Biochemist: The target is a DUF3297 family protein from Aquabacterium sp.: MTDTAKPELPDHLSIDPRSPHHVREIFQHDIGVRFNDKDRFDVEEYCVSEGWIKVAAGKSVDRKGRPLMIKLKGKVEVFYR

The starting antibody Fv, numbered sequentially along each chain (H: heavy, L: light), is: VH: QVQLVQSGAEVKKPGSSVKVSCKASGGSISSFAISWVRQAPGQGLEWMGWILSSLGTTNYAQKFQGRVIITADESSNTAYMELNSLKSEDTAVYYCAKQSYIDYQETGSVRLLPFDIWGQGTMVTVSS VL: DIVLTQTPLSLPVSLGDQASISCRSSQSVVLFSPSDRLHWYLQKPGQSPKLLIYKASERASGVPDRFSGSGSGTDFTLKISRVEAEDLGVYFCSQIDRYQTITFGAGTKLELK

Modelled complex:
Amino acid sequence: MTDTAKPELPDHLSIDPRSPHHVREIFQHDIGVRFNDKDRFDVEEYCVSEGWIKVAAGKSVDRKGRPLMIKLKGKVEVFYR
Amino acid sequence: QVQLVQSGAEVKKPGSSVKVSCKASGGSISSFAISWVRQAPGQGLEWMGWILSSLGTTNYAQKFQGRVIITADESSNTAYMELNSLKSEDTAVYYCAKQSYIDYQETGSVRLLPFDIWGQGTMVTVSS
Amino acid sequence: DIVLTQTPLSLPVSLGDQASISCRSSQSVVLFSPSDRLHWYLQKPGQSPKLLIYKASERASGVPDRFSGSGSGTDFTLKISRVEAEDLGVYFCSQIDRYQTITFGAGTKLELK
């Protein structure tokens, strides 16, 4: 069986469904992010061309209990797991 | 190998509090997180919260926020779960369980791993 | 809020049967790698739960290879190729969300016919 169901991973992707960079069909698959040559398991948004990831900032949350985000600059690689 | 040994069964009246202990051996509680998970008779598992004592942080399930207090005493290598304002619905076996974690030092955030070691469970019965 | 839906809730088997248990994660929580946060536990009668499969497909130490986990995205499966008596009990899936809170499925009781 051929695996033709996986779309090409975009340059910029966010888990936030309100983001213009949210592509719902991609999240039917497991997405890996490597940052500065290490697998990361805390990434919530990435941009490969601009070289950054967004991750939660410690225990800080907004009024709805959502983590506050920090942008980390570096080498970003993305792949399906 | 880490082991978790819990305090003995308790019978409590409604409106009172219970404090269950979870003593670790074979490793320091400062090196991992301790979660508390309960199971009412014939029912499934319900996560209550965790403590990561090395970072001074706790996280409580919303259902238990305001009623549960999770603490740790590193000198005795023991975690505690206190549940206040007990009701008959709180009758359950209470488990402590160990989680390893990844510490993302740049942000102070953590990623918890699965429950790899469980205590034997503590039956708490709430009845009048 | 993650909701984990396990099917079936009760799975009667004969010894030697294949068994398959499903865990479906709700679409209300979106994650880059949901399988890395999806774990399976077995609670044998009268015992504490015990880690069986982590990160959807990795067997915990001492777990025999008749157990396999698979899936991605929102749909995950635990399979037992040949059920043995020591496999009887309740199987729970679990997922850790982006806030480091934990959700369990309701459980699947694997029991003799």

Structural biologist: All structures and binding changes here are computed, and none is confirmed by measurement.

Biochemist: Should the mutant L:L31H/L:S35T bind worse than the starting design?

Structural biologist: No, it should bind about the same, so the start remains our template. In CDR-L1, L:His31 brushes the target's Ile15 and Phe27 as leucine does, and also Phe41 and Val43. L:Thr35 keeps serine's hydrogen bonding to target Asp30 and adds packing, but L:Asp36 loses its salt bridge to target Arg81. Gains and losses may cancel.

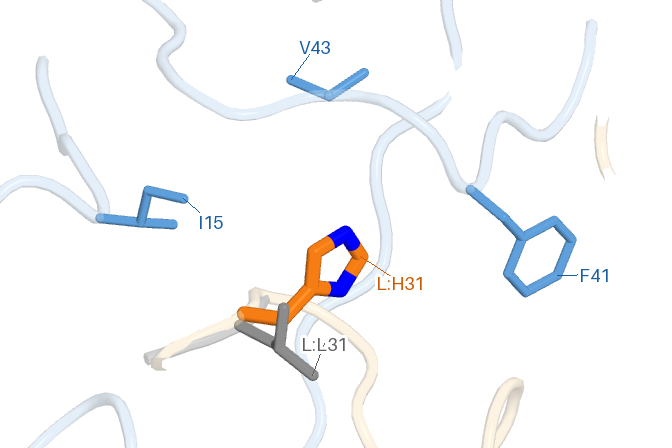
L:L31H beside target Ile15, Phe41 and Val43, with the old side chain gray, the new one orange and target residues blue. Throughout, dashed lines are the polar contacts of just the one model drawn; some don't hold up in repeat predictions, and the text doesn't count them.

Biochemist: Does H:T57E/L:D36Y hold the target more firmly than the template?

Structural biologist: Yes, more firmly by prediction, and it becomes the template. In CDR-H2, H:Glu57 rests against target Lys59 as threonine does. L:Tyr36 gives up aspartate's salt bridge and lies against both Phe41 and Arg81 of the target. A ring plausibly suits those flat side chains, though neither mutation is seen alone.

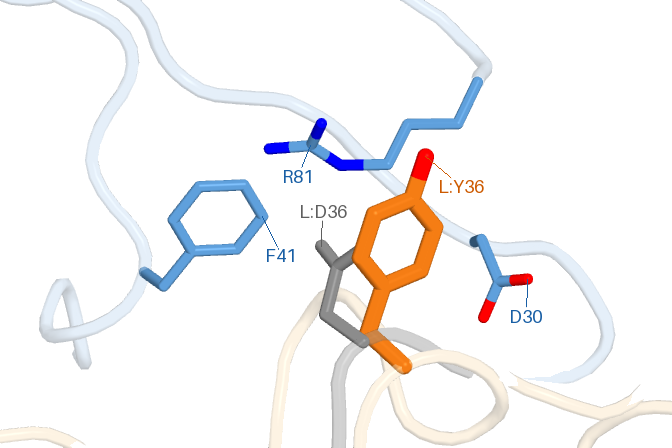
L:D36Y with target Asp30, Phe41 and Arg81.

Biochemist: What is the expected outcome of L:V29L/L:R98S?

Structural biologist: Binding is likely impaired. Neither valine nor leucine at L:29 makes steady contact. In CDR-L3, L:Arg98 forms a salt bridge with target Glu44, whereas serine only grazes Pro17. The binder shifts and heavy-chain contacts go too, so that charge pair may help position it.

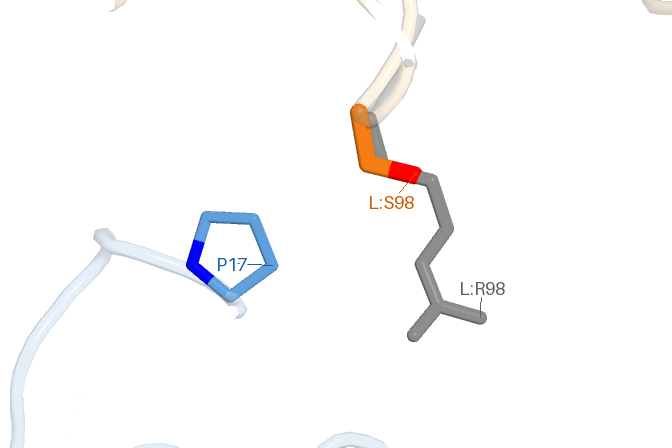
L:R98S near target Pro17, with the old binder laid onto the new pose.

Biochemist: Tell me plainly, does L:F32L/L:Y36H help or harm?

Structural biologist: It harms predicted binding. L:Phe32 sits in a largely hydrophobic target pocket that includes Leu13, Ile15, Phe27, Ile31, Val43 and Tyr46. Leucine keeps the backbone hydrogen bond to Ile31 but no longer reaches Leu13, Glu44 or Glu45, suggesting a looser fit. L:His36 retains target Phe41 and loses Arg81.

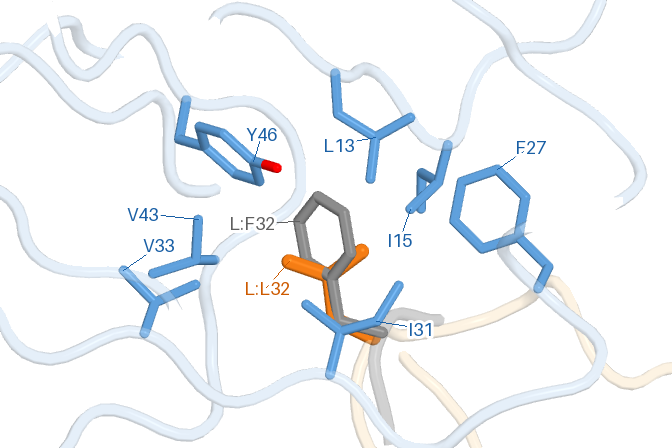
L:F32L among target Leu13, Ile15, Phe27, Ile31, Val43 and Tyr46.

Biochemist: Does L:F32N/L:Y36V make a weaker binder?

Structural biologist: Yes, far weaker in the prediction. The complex has no reliable arrangement, so I cannot describe new contacts. Presumably small, polar asparagine suits the greasy pocket poorly, while valine offers target Phe41 and Arg81 less surface than tyrosine.

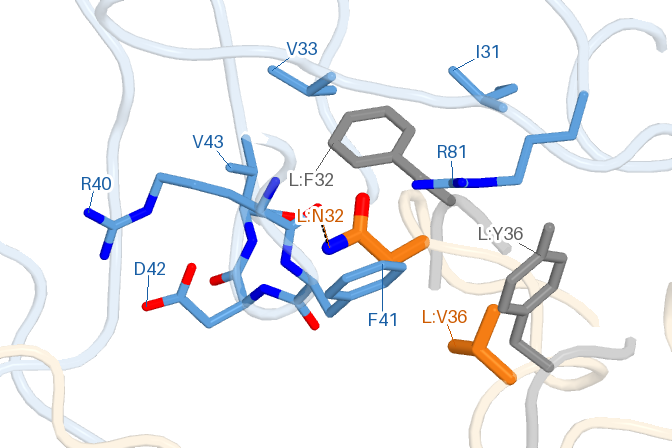
L:F32N/L:Y36V with target Ile31, Val33, Phe41, Val43 and Arg81.

Biochemist: In deciding what to keep, should we expect H:E57S/L:L31Q to bind worse than the template?

Structural biologist: No, it should bind better, and both mutations carry forward. H:Ser57 touches target Lys59 more lightly than glutamate, and L:Gln31 skims target Ile15 and Phe27 much as leucine does. These contacts do not explain the gain.

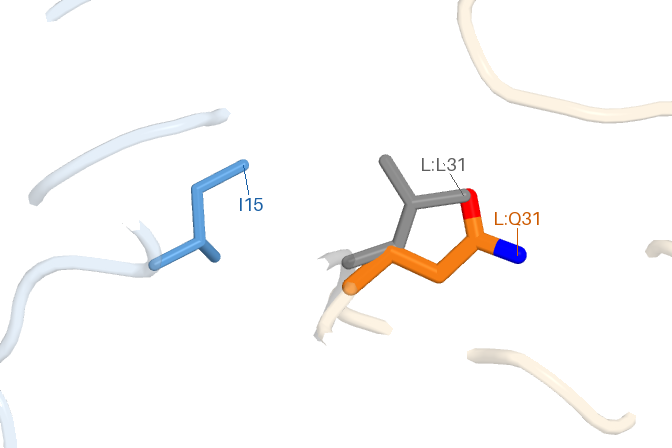
L:L31Q beside target Ile15.

Biochemist: I'm curious whether H:G56F/L:F32H grips the target more firmly.

Structural biologist: No, the modelled grip is far less firm. H:Phe56 loses glycine's faint contact with target Lys59. L:His32 hydrogen-bonds to the target backbone at Ile31, Phe41 and Val43, but gives up most of phenylalanine's packing. A polar ring seems a poor substitute in this pocket, though H:Phe56 may share the blame.

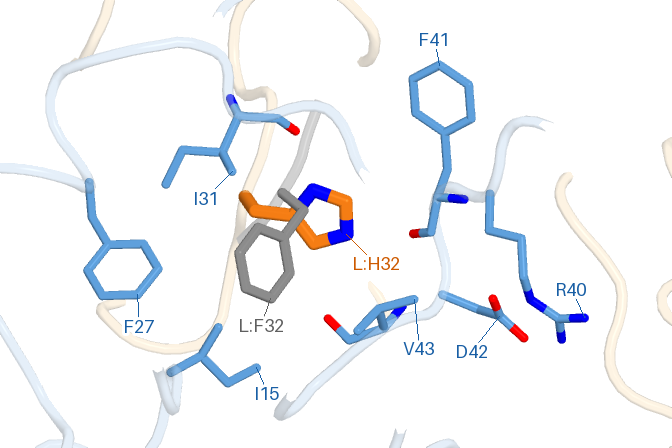
L:F32H with target Ile15, Phe27, Ile31, Phe41 and Val43.

Biochemist: Give me the expected result for H:I102S/L:V30L.

Structural biologist: Likely impaired relative to the template. In CDR-H3, H:Ile102 leans on target Phe41, and serine makes no lasting contact. L:Val30 nestles against target Ile15 and Phe27, while leucine meets Pro17 instead. Nearby L:Ser33 also loses its backbone pairing with target Ile31, so the longer side chain may disturb the loop.

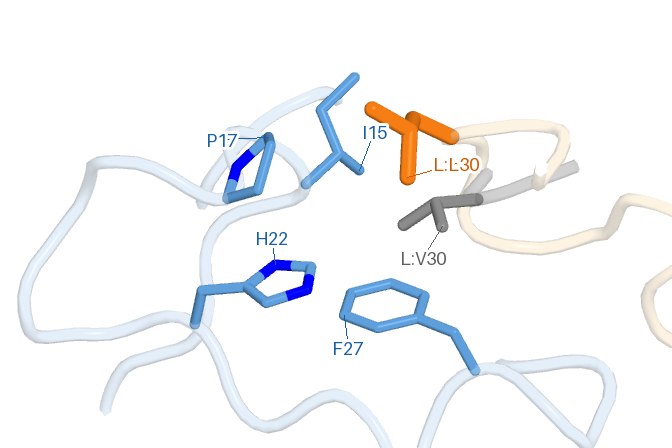
L:V30L with target Ile15, Pro17, His22 and Phe27.

Biochemist: Does H:Y104N/L:R37V help or harm binding?

Structural biologist: It is predicted to harm it severely. H:Tyr104 lies against target Arg40 and Asp42 and hydrogen-bonds to the Phe41 backbone, whereas asparagine manages only a hydrogen bond to Asp42. L:Arg37 also bonds to that backbone, which valine's side chain cannot do, and H:Arg111 lets go of it too. I infer that this target loop needs long polar side chains reaching in.

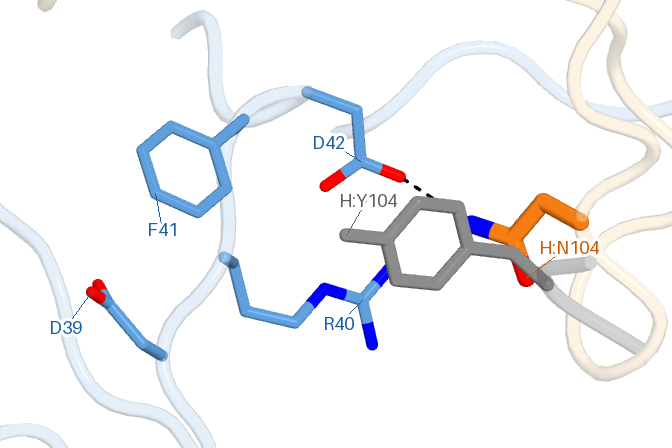
H:Y104N with target Asp39, Arg40, Phe41 and Asp42.

Biochemist: Is H:S31N/H:G56S a weaker binder than the template?

Structural biologist: No, it is computed to be stronger, and it becomes the template. H:31, in CDR-H1, has no steady target contact as either serine or asparagine. H:Ser56 turns glycine's glancing touch on target Lys59 into a hydrogen bond through its own backbone. That may contribute, although the mutations are not separated.

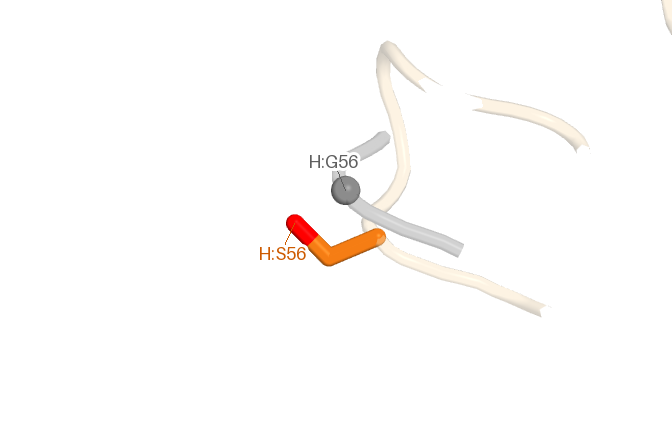
H:G56S, with no target residue close enough to be drawn.

Biochemist: Should H:S56R/H:Y104S bind worse?

Structural biologist: Yes, it should bind far worse. H:Arg56 loses the bond to target Lys59, perhaps because both are positive. H:Ser104 bonds to the target's Asp39 backbone but abandons tyrosine's hold on Arg40, Phe41 and Asp42. The binder moves, and CDR-L1 contacts change as well.

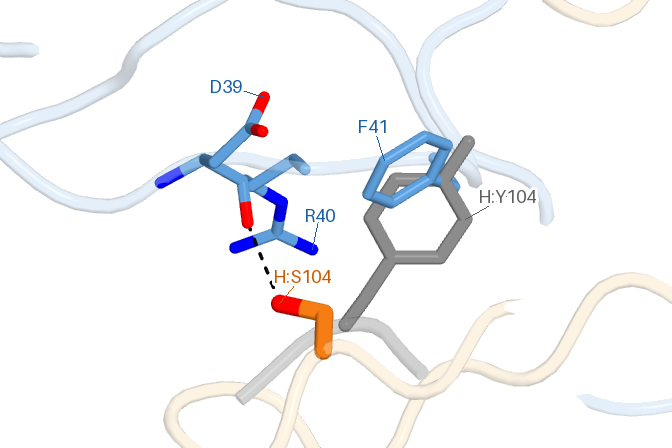
H:Y104S with target Asp39, Arg40 and Phe41, the old binder laid onto the new pose.

Biochemist: Does H:E106N/L:Y36H leave the target more firmly bound?

Structural biologist: No, much less firmly according to the model. H:Glu106 forms a salt bridge with target Arg40 and touches Leu72, and the shorter, neutral asparagine does neither. In this template L:Tyr36 hydrogen-bonds to target Arg81 besides contacting it and Phe41, while histidine merely brushes Phe27. Losing both holds probably explains why the binder repositions.

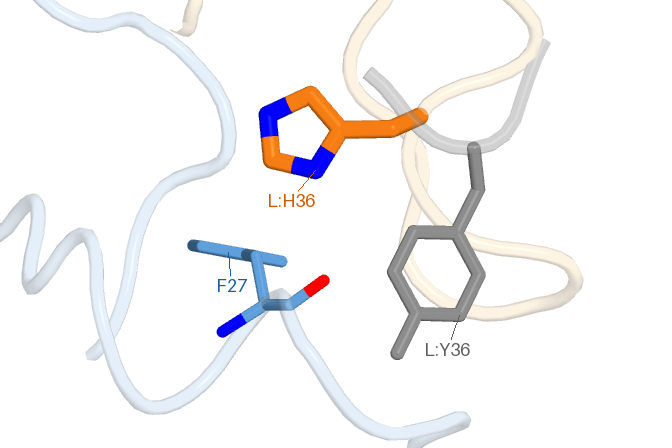
L:Y36H near target Phe27, with the old binder laid onto the new pose.

Biochemist: What outcome do you expect from H:I102F/L:F32I?

Structural biologist: Binding is likely much impaired. H:Phe102 still contacts target Phe41, as isoleucine does. L:Ile32 keeps part of the pocket but misses the target's Leu13, Phe27, Val33 and Tyr46. As with leucine, hydrophobicity alone seems insufficient without the ring's size and shape.

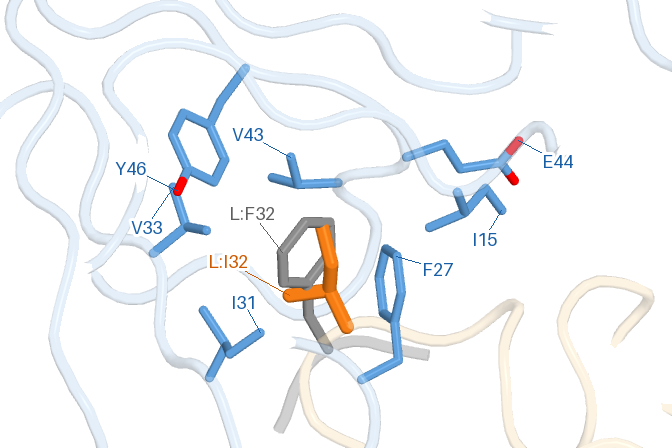
L:F32I among target Ile15, Phe27, Ile31, Val33, Val43 and Tyr46.

Biochemist: Plainly, is H:E106W/L:R37F a help or a harm?

Structural biologist: A large predicted harm, and the model finds no dependable placement for the binder. Tryptophan cannot form glutamate's salt bridge with target Arg40, and phenylalanine cannot supply arginine's hydrogen bond to the Phe41 backbone. Bulk apparently does not make up for those polar links.

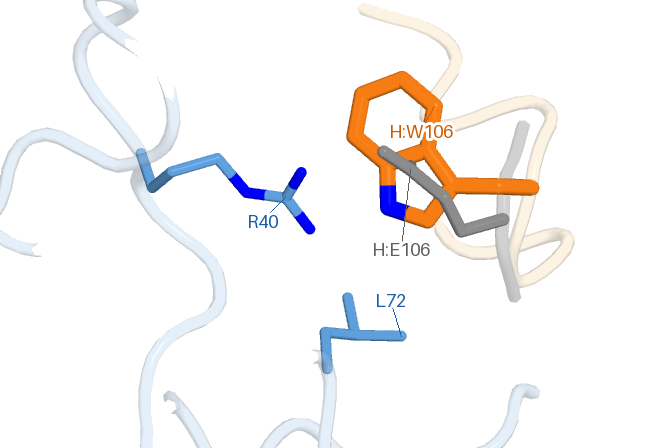
H:E106W with target Arg40 and Leu72, the mutant laid onto the template's pose.

Biochemist: Does L:P34L/L:Y36R weaken the binder?

Structural biologist: Yes, the prediction is far weaker. L:Pro34 sits against target Asp30, and leucine trades that for a backbone hydrogen bond to the same residue. L:Arg36 keeps contact with target Phe41 but brings positive charge close to Arg81. Repulsion and a less rigid loop are both plausible causes.

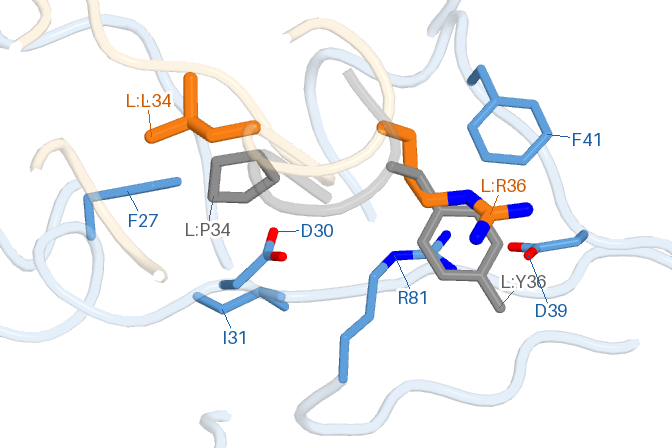
L:P34L/L:Y36R with target Asp30, Phe41 and Arg81.

Biochemist: Would you expect H:Y104K/H:R111S to bind worse than the template?

Structural biologist: Yes, I would expect far worse. H:Lys104 still touches target Asp42, but loses tyrosine's bond to the Phe41 backbone and puts a like charge beside Arg40. H:Arg111 bonds to that same backbone and lies along Phe41 and Asp42, while serine appears too short to engage either.

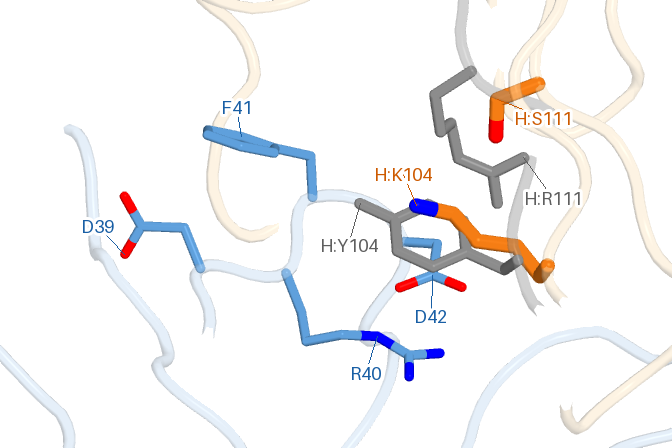
H:Y104K/H:R111S with target Asp39, Arg40, Phe41 and Asp42.

Biochemist: Is the target held more firmly with L:P34I/L:Y36F?

Structural biologist: No, predicted binding is far less firm. L:Ile34 leaves target Asp30 and just grazes Phe41. L:Phe36, lacking the hydroxyl, keeps Phe41 but loses Arg81. The binder shifts, and L:Arg37 loses its hydrogen bond to the target backbone. Either the proline's shaping of the loop or the hydroxyl could be what matters.

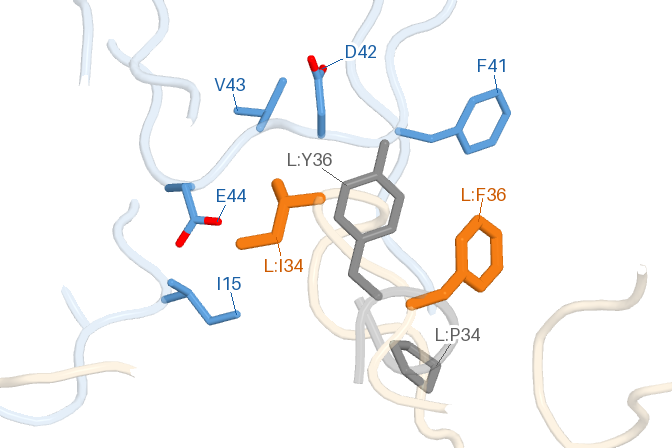
L:P34I/L:Y36F with target Ile15, Phe41, Asp42, Val43 and Glu44, the old binder laid onto the new pose.

Biochemist: And the expected outcome of H:I102T/L:Y36Q?

Structural biologist: Likely comparable, so the template stays. H:Thr102 loses isoleucine's contact with target Phe41, while L:Gln36 still lies against Phe41 and Arg81, without tyrosine's hydrogen bond. H:Arg111 loses some of its hold, but new CDR-L3 contacts with target Glu44 may compensate. Neither a ring at L:36 nor isoleucine at H:102 appears essential.

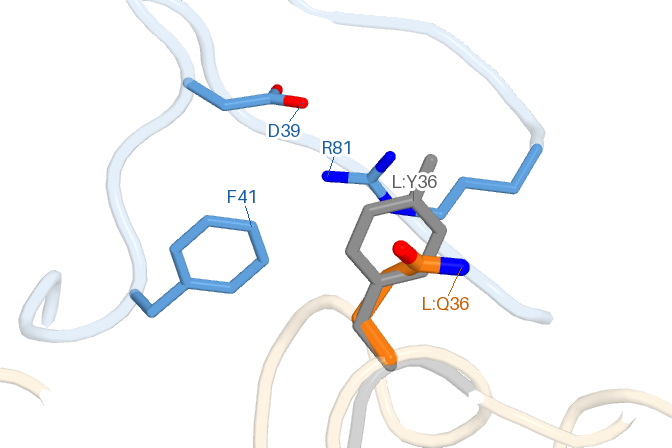
L:Y36Q with target Asp39, Phe41 and Arg81.

Biochemist: Which design comes out best overall?

Structural biologist: The one carrying H:S31N/H:G56S/H:T57S/L:L31Q/L:D36Y, predicted to bind far better than the start, with a confidently modelled interface: VH: QVQLVQSGAEVKKPGSSVKVSCKASGGSISNFAISWVRQAPGQGLEWMGWILSSLSSTNYAQKFQGRVIITADESSNTAYMELNSLKSEDTAVYYCAKQSYIDYQETGSVRLLPFDIWGQGTMVTVSS VL: DIVLTQTPLSLPVSLGDQASISCRSSQSVVQFSPSYRLHWYLQKPGQSPKLLIYKASERASGVPDRFSGSGSGTDFTLKISRVEAEDLGVYFCSQIDRYQTITFGAGTKLELK

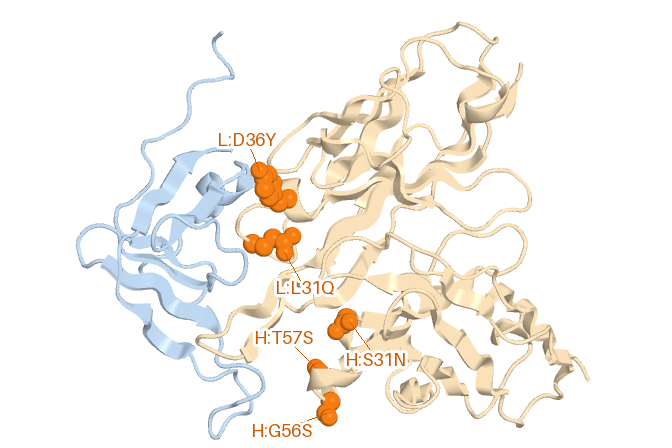
The final complex, with the target pale blue, the binder pale orange and side chains that differ from the start as orange spheres.

Biochemist: So what does this target want from a binder?

Structural biologist: The predictions favor an interface carried by CDR-L1 and CDR-H3, though the paired mutations make each residue's role an inference. The target's hydrophobic pocket favors L:Phe32, with compact L:Val30 nearby and L:Pro34 against Asp30. The target loop from Arg40 to Asp42 favors H:Tyr104, H:Arg111 and L:Arg37, all reaching the Phe41 backbone. Its charges favor complementary partners, H:Glu106 for Arg40 and L:Arg98 for Glu44.

At L:36, the models favor a neutral polar side chain that spans target Phe41 and Arg81, such as tyrosine or glutamine. At the edge, near target Lys59, they favor small serines at H:56 and H:57. They argue against smaller or polar replacements for L:Phe32, positive charge beside target Arg40 or Arg81, and trading the long polar anchors for short or hydrophobic side chains.